Side-chain requirements of a minibinder against a Lachnoanaerobaculum HIT domain protein

The target is a HIT domain-containing protein from Lachnoanaerobaculum, and the binder is a helical miniprotein of 63 residues. All structures and effects described here are model predictions, untested by experiment.

Target sequence: MKDNNCAYCVQGDLLDKFGYPVGQMESGYLYIFKEQTKMGRVILAYKDHVSEIVDISDEERNLFFADVNKIAKVVHKVFAPSKVNYGMYGDTGCHLHMHIVPKYEGGDEWGSTFTMNPDKKYLKDSDYEEMAKIFRRDLNIEK

Starting binder sequence: SPEEMMEEILELVKDNPGLYELVKEIMERQMKRREGETDEEAVERMKLFLRILGQILEQSLQQ

Backbone model:
Amino acid sequence: MKDNNCAYCVQGDLLDKFGYPVGQMESGYLYIFKEQTKMGRVILAYKDHVSEIVDISDEERNLFFADVNKIAKVVHKVFAPSKVNYGMYGDTGCHLHMHIVPKYEGGDEWGSTFTMNPDKKYLKDSDYEEMAKIFRRDLNIEK
Amino acid sequence: SPEEMMEEILELVKDNPGLYELVKEIMERQMKRREGETDEEAVERMKLFLRILGQILEQSLQQ
């Protein structure tokens, strides 16, 4: 269940274009989305190359959503957003993943859907690692 | 210091009253202590957030 053209399966250069690795959770792998127009935006990618939540067992699906909830609690602690948006989209990406997207009332795209692939705002490399360390500590996970 | 960083950020947006008030409110949320957080952890979190916010605002103003 791996795909040689899938960034989440292969990782390396394909993943590095858009994701900064945080660590492994029970259901999958956590990445910081490198484009940070929505400060604190992260991705949980399911551990196996499956297309959608209908392709996994009830137990696996529940574990995936439990991990999403744990991540969102850390996002709330660190970034104090007004709301978090959650998006599972995959028309062209055939690997189950969840975008976890903090938003602020009065701020960017409040009241509408978030832009999937913006290409505008990036951080210094050291700030991605510092963010990742906070997530690892608060989630009790390793690189 | 977090206080100096907040002053620098507000200077970036001082000429846009709507953005100024939004940014000020967002920063004030970050200055509140979280449950179970040590002083050192709070300063770390505040500094990281303010560095990120500053970078995002600078890039927004250039666009």

The site on the target includes a nonpolar surface formed by M39, V78, F79, L123, M131 and I134, bordered by the charged residues K77, K121, D127, E130 and R137. The binder lays helix 3 across this surface, while helix 2 reaches target A80, S82 and the loop from Y104 to G107. Each mutant is made from, and compared with, the baseline, meaning the best design so far, which is initially the starting binder.

1. The first mutant combines R29->K and I52->V. Binder R29 rests on target A80 and hydrogen bonds to its backbone and to S82, while I52 contacts target M39, F79, L123 and M131. The mutant is predicted to bind more weakly. K29 stays against A80 without either hydrogen bond, and the smaller V52 no longer reaches F79. Either loss could be responsible, and the baseline is unchanged.

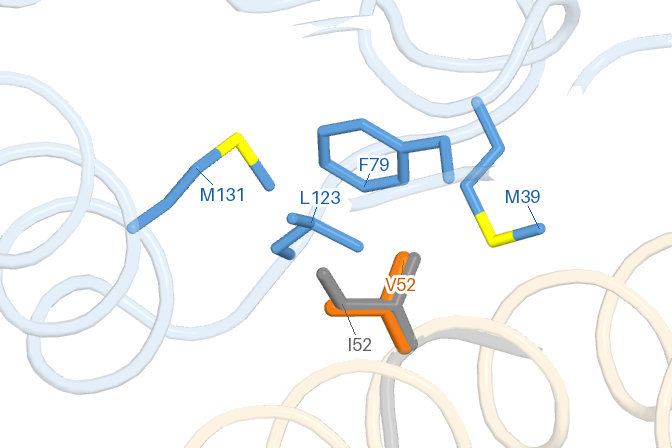
Close-up of I52->V with target M39, F79, L123 and M131, showing the old side chain in gray, the new one in orange and the target's residues in blue. These views use one predicted model apiece and draw its polar contacts as dashes; some don't hold up in repeat predictions, and the text doesn't count them.

2. R45->W and Q59->Y both alter helix 3. Binder R45 lies against target V78, and Q59 contacts target K121 and hydrogen bonds to the backbone of Y122. The predicted effect is strongly negative. No reliable binding mode emerges, so new contacts cannot be described. Rigid aromatic rings may fit poorly where flexible polar chains sat, though neither mutation can be blamed individually.

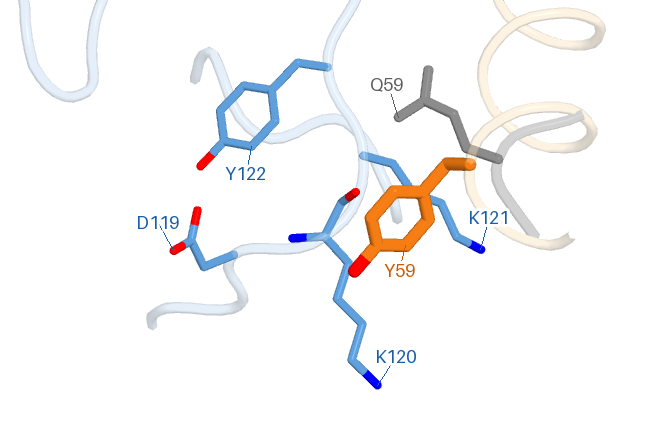
Q59->Y, laid onto the earlier design's pose, with target D119, K120, K121 and Y122.

3. R29->K is now made alone, replacing the helix 2 arginine that hydrogen bonds to target A80 and S82. It is predicted to weaken binding. K29 again keeps only its packing against A80. Since the positive charge is preserved, the likely loss is arginine's guanidinium group, whose reach and spread of hydrogen-bond donors a lysine amine cannot reproduce.

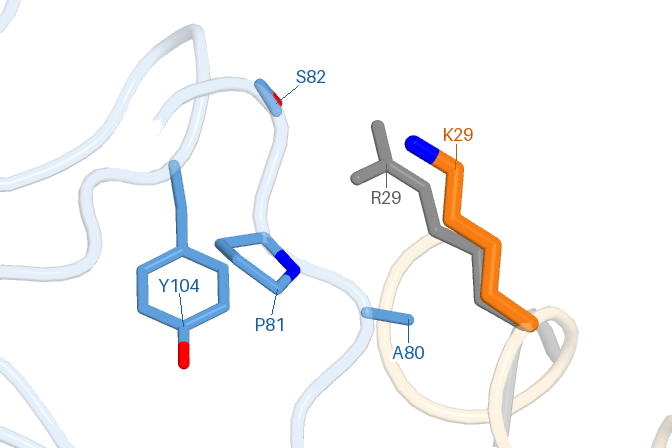
R29->K beside target A80, P81, S82 and Y104.

4. R51->M removes a helix 3 arginine that forms salt bridges with target D127 and E130. The predicted effect is negative. M51 only grazes D127. Methionine offers length without charge, so it probably leaves this acidic edge of the target without a suitable partner.

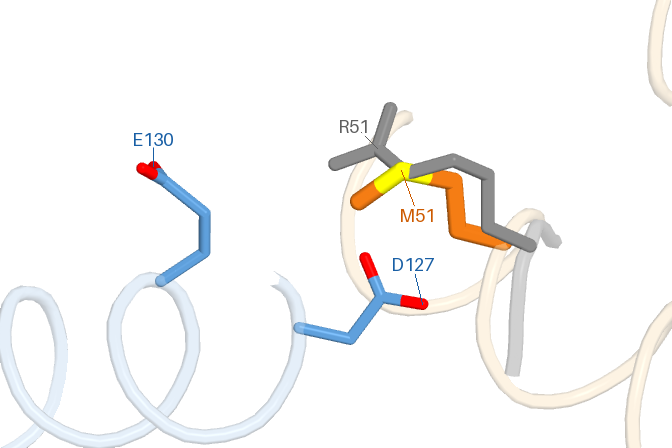
R51->M with target D127 and E130.

5. This mutant carries F49->L and Q59->D. Binder F49 sits on target M39 and F79, and Q59 engages target K121 and the Y122 backbone. Together the mutations are predicted to weaken binding. L49 contacts V78 and F79 but leaves M39, and D59 trades the backbone hydrogen bond for a salt bridge with K121. Elsewhere, binder R29 loses target S82, and binder E44 gives up its salt bridge with target R137 and lies near the like-charged E130. The new ion pair apparently cannot offset this wider rearrangement.

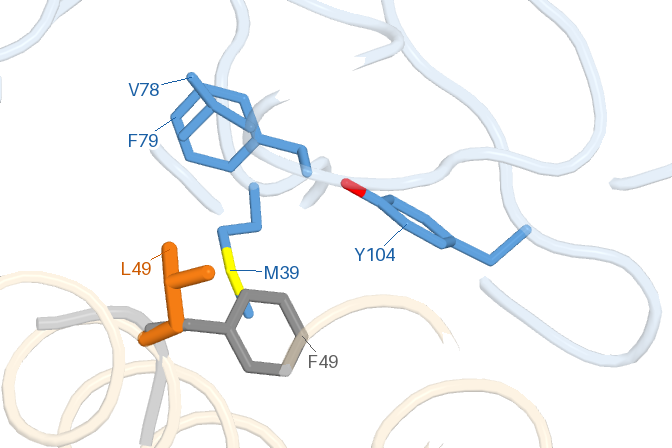
F49->L among target M39, V78, F79 and Y104.

6. L22->V and E41->D each shorten a side chain. Binder L22 rests on target G106, and E41 lies against target R137. The mutant is predicted to bind much more weakly. D41 gains a salt bridge with R137, but V22 merely brushes E105 and G106, and the binder loses the contacts of R29 with target S82 and I52 with target F79. Valine may be too short to hold helix 2 against the loop, although the aspartate could also contribute.

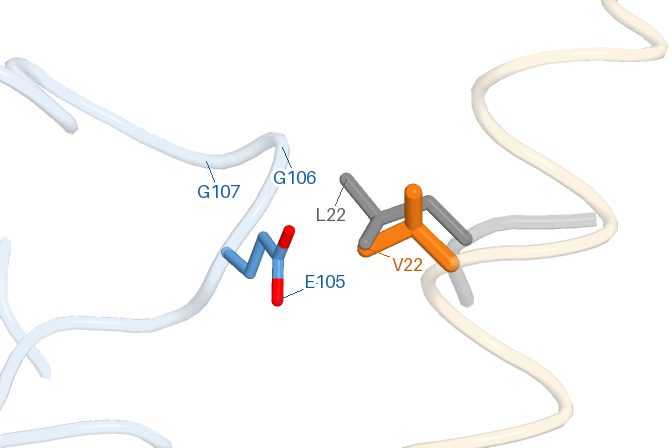
L22->V next to target E105, G106 and G107.

7. E44->R and F49->W replace, respectively, the binder's salt-bridge partner for target R137 and the ring that covers target M39 and F79. Here the predicted effect is large and negative. The binder cannot be placed with confidence. An arginine facing R137 would be repelled and tryptophan may crowd the nonpolar surface, but the pair cannot distinguish these explanations.

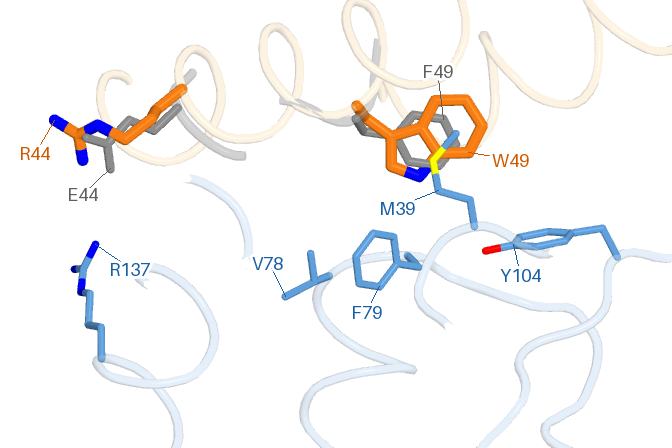
F49->W and E44->R with target M39, V78, F79, Y104 and R137.

8. E44->Q is paired with Q59->H. In the baseline, binder E44 forms its salt bridge with target R137, and Q59 meets target K121 and Y122. The combination is predicted to weaken binding severely, leaving the arrangement of the complex uncertain. Glutamine keeps the shape of glutamate without its charge, and histidine may miss the Y122 backbone, so both ends of helix 3 could be loosened.

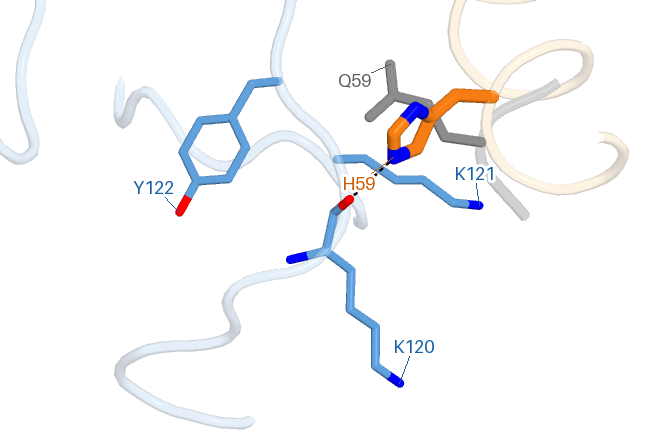
Q59->H beside target K120, K121 and Y122.

9. The mutations are Q30->F and Q55->Y. Binder Q30 touches target F79 and hydrogen bonds to its backbone, while Q55 lies on target L123 and hydrogen bonds to D127 and the K124 backbone. Much weaker binding is predicted, with no dependable model of the complex. Phenylalanine cannot replace an amide's hydrogen bonds and tyrosine would put its hydroxyl elsewhere, so either may leave target polar groups unsatisfied.

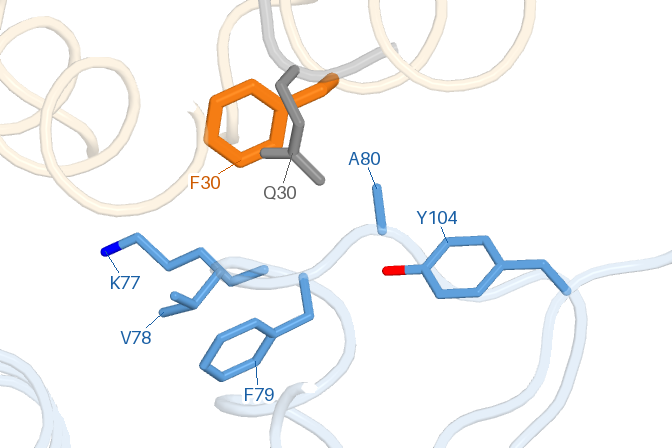
Q30->F with target K77, V78, F79, A80 and Y104.

10. R33->G alters a binder loop residue with no persistent target contact, and S60->E replaces a serine that hydrogen bonds to target K121. The mutant is predicted to bind more tightly and becomes the baseline, carrying both mutations forward. E60 forms a salt bridge with K121, while G33 stays clear of the target. Binder Q30 gains a hydrogen bond to the target V78 backbone and stops packing on F79. The charge pair is a plausible source of the gain, though glycine may also ease the loop's turn.

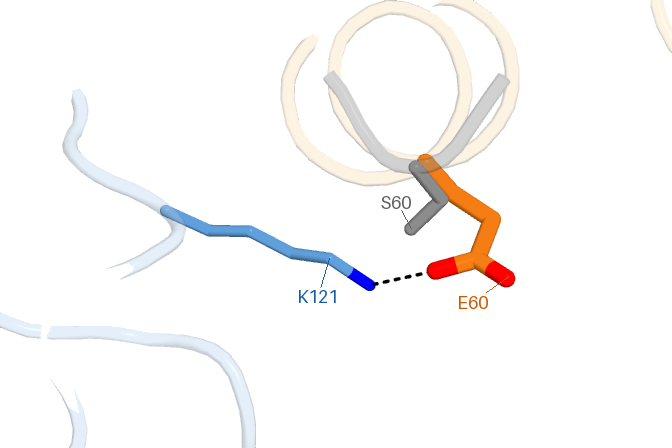
S60->E with target K121.

11. R34->E reverses the charge of a binder loop residue that lies against target K77 and hydrogen bonds to its backbone. The predicted effect is negative. E34 still touches K77 but loses the hydrogen bond, and binder R29 loses target S82, although binder E37 gains a salt bridge with K77. A glutamate might seem to suit a lysine, but this position appears to need a donor for the backbone carbonyl.

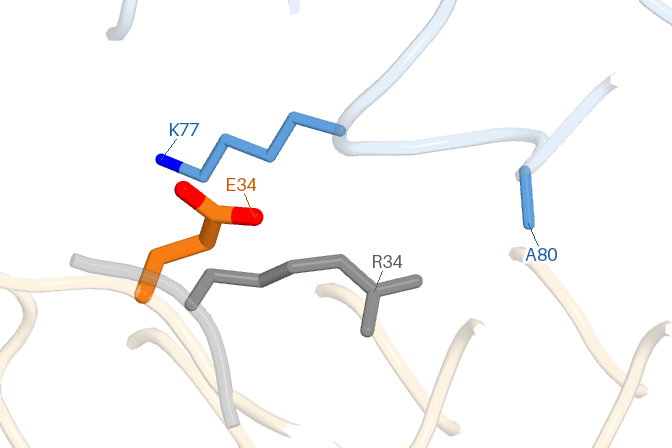
R34->E near target K77 and A80.

12. L22->P and R29->M both fall in helix 2, where L22 contacts target G106 and R29 hydrogen bonds to target A80 and S82. They are predicted to weaken binding greatly. P22 has no lasting target contact and M29 scarcely reaches A80, while binder Q30, I52 and I56 also lose contacts. Proline may distort the helix and methionine has no side-chain donor, so both probably contribute.

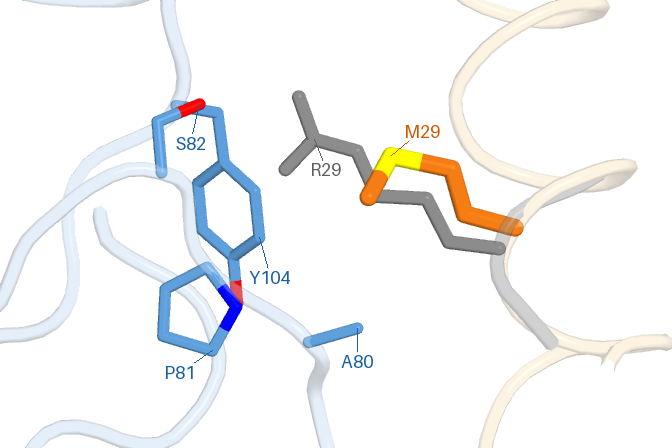
R29->M with target A80, P81, S82 and Y104.

13. L22->I changes the binder residue resting on target G106, and Q63->I changes the terminal residue, which just skims target K120. This mutant is predicted to bind more weakly. I22 keeps the G106 contact, I63 has no stable partner, and binder R29 again loses its hydrogen bond to target S82. Branching close to the backbone might shift helix 2, but the contacts offer no firm explanation.

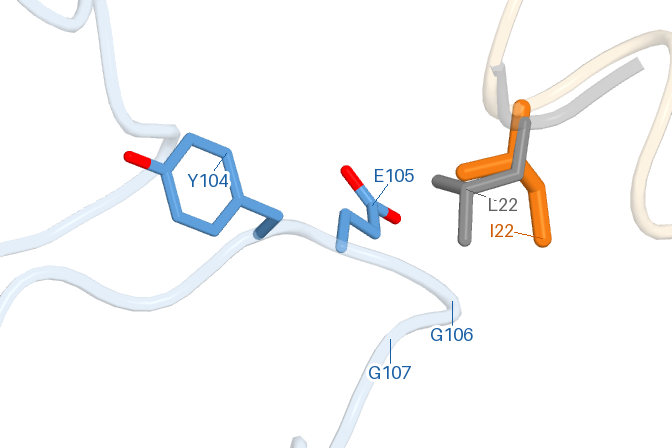
L22->I alongside target Y104, E105, G106 and G107.

14. Q30->F is combined with F49->E. Binder Q30 now hydrogen bonds to the target V78 backbone, and F49 covers target M39 and F79. The predicted effect is strongly negative, and no well-defined complex results. Burying a carboxylate against nonpolar residues is likely to be costly. However, Q30->F was also present in mutant 9, so the glutamate need not be the sole cause.

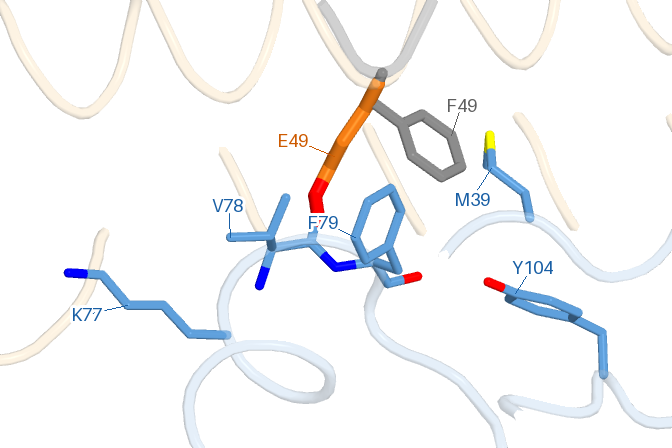
F49->E among target M39, K77, V78, F79 and Y104.

15. L48->R replaces a helix 3 leucine seated against target E130, M131 and I134. This single mutation is predicted to weaken binding drastically, and the binder's position becomes uncertain. Although the acidic E130 is close, the space beside M131 and I134 probably requires a compact nonpolar group, and target R137 could repel an added positive charge.

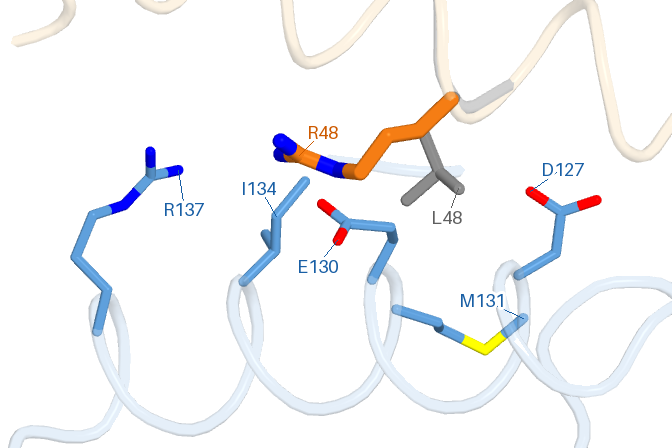
L48->R, laid onto the earlier design's pose, with target D127, E130, M131, I134 and R137.

16. L22->F is made together with I52->V. Binder L22 touches target G106, and I52 contacts target M39, F79, L123 and M131. The pair is predicted to strengthen binding, and both mutations enter the baseline. F22 spreads over Y104, G106 and G107, whereas V52 keeps only M39 and L123, and binder Q30 loses its hydrogen bond to target V78. Glycines leave the backbone exposed, which suits a flat ring, so F22 is the likelier source of the gain, although it is not tested alone.

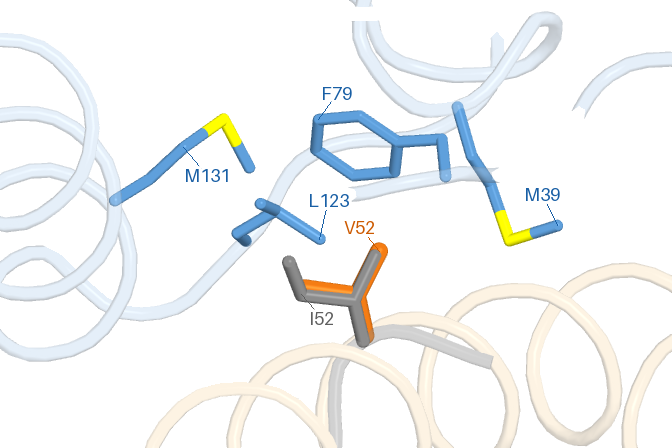
I52->V with target M39, F79, L123 and M131.

17. R51->K and V52->Y alter neighbors on helix 3. In this baseline, R51 lies against target D127 and forms a salt bridge with it, while V52 contacts target M39 and L123. The mutant is predicted to bind far more weakly. Yet K51 pairs with D127 and E130, and Y52 adds packing and backbone hydrogen bonds at D127 and M131. These local contacts do not explain the result. Binder E41 and E44 come away from target R137 and I134, respectively, so the bulky tyrosine may be displacing the helix.

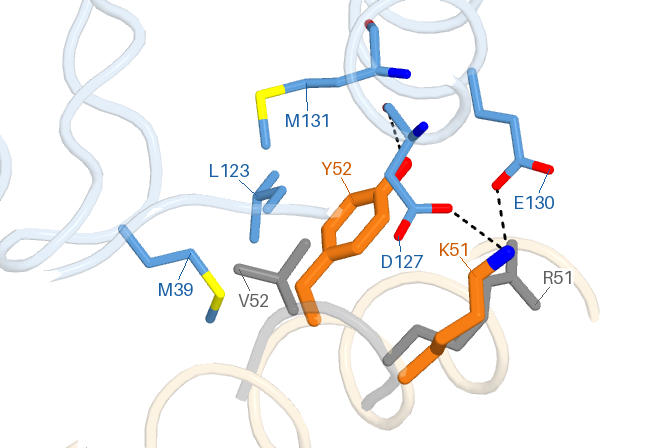
V52->Y and R51->K with target M39, L123, D127, E130 and M131.

18. I26->L changes a helix 2 residue that, in this baseline, only lightly touches target M39 and Y104. The predicted effect is positive, and the mutation joins the baseline. L26 settles against Y104, and binder Q30 shifts its hydrogen bond from the backbone of target F79 to that of V78. Leucine branches farther from the main chain than isoleucine, which probably suits both the helix and the approach to the tyrosine ring.

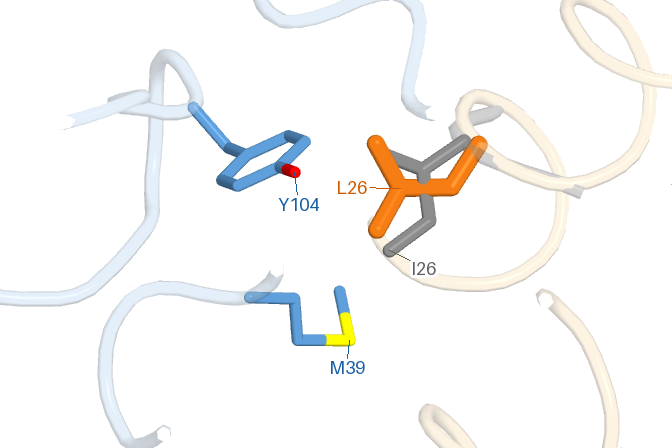
I26->L beside target M39 and Y104.

19. R29->L puts a nonpolar side chain in place of the binder arginine that hydrogen bonds to target S82 and the A80 backbone. It is predicted to weaken binding substantially, so the baseline stands. L29 still lies on A80 but makes neither hydrogen bond. As with lysine, packing alone appears insufficient at this position.

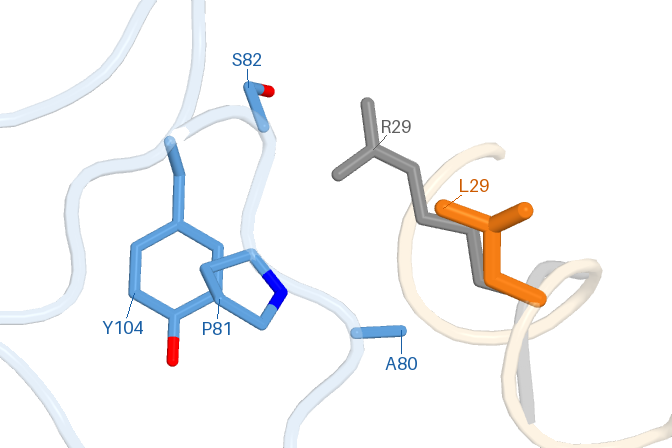
R29->L with target A80, P81, S82 and Y104.

The best design overall is mutant 18, which carries L22->F, I26->L, R33->G, I52->V and S60->E. It is predicted to bind much more tightly than the starting binder, and its interface is modelled with confidence.

Final binder sequence: SPEEMMEEILELVKDNPGLYEFVKELMERQMKGREGETDEEAVERMKLFLRVLGQILEQELQQ

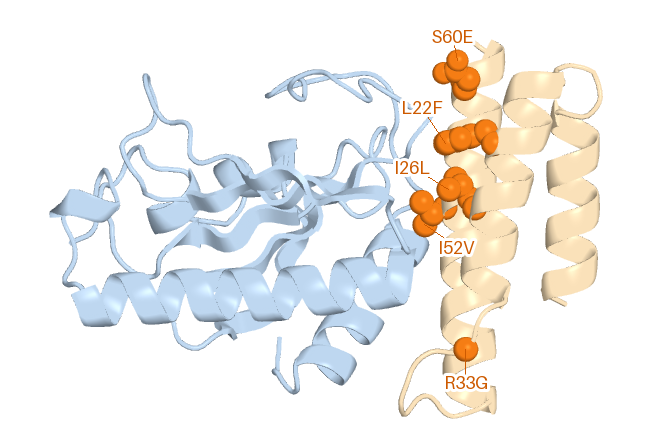
The whole final complex, with the target in pale blue, the binder in pale orange and the side chains that differ from the start as orange spheres.

Against this target, the predictions favor a nonpolar center on helix 3. Binder L48 fits against target M131 and I134, while F49, V52, L53 and I56 gather around M39 and its neighbors. Position 48 is best kept nonpolar, and a small branched residue suffices at 52. On helix 2, the predictions favor leucine at 26 against target Y104 and, on the evidence of a paired mutation, phenylalanine at 22 over the glycine loop.

Around this center, the favored side chains are specific polar partners. Single mutations support arginine at binder position 29 for target A80 and S82, arginine at 34 for the K77 backbone, and a positive charge at 51 for D127. Paired mutations suggest, less firmly, glutamates at 44 and 60 facing target R137 and K121, and glutamines at 30, 55 and 59 for backbone hydrogen bonds. The predictions disfavor removing these hydrogen-bond donors, placing charge in the nonpolar center, and combinations that bring larger aromatic residues to positions 30, 45, 49, 52, 55 or 59. A new contact is unlikely to help if the established ones are disturbed to make it.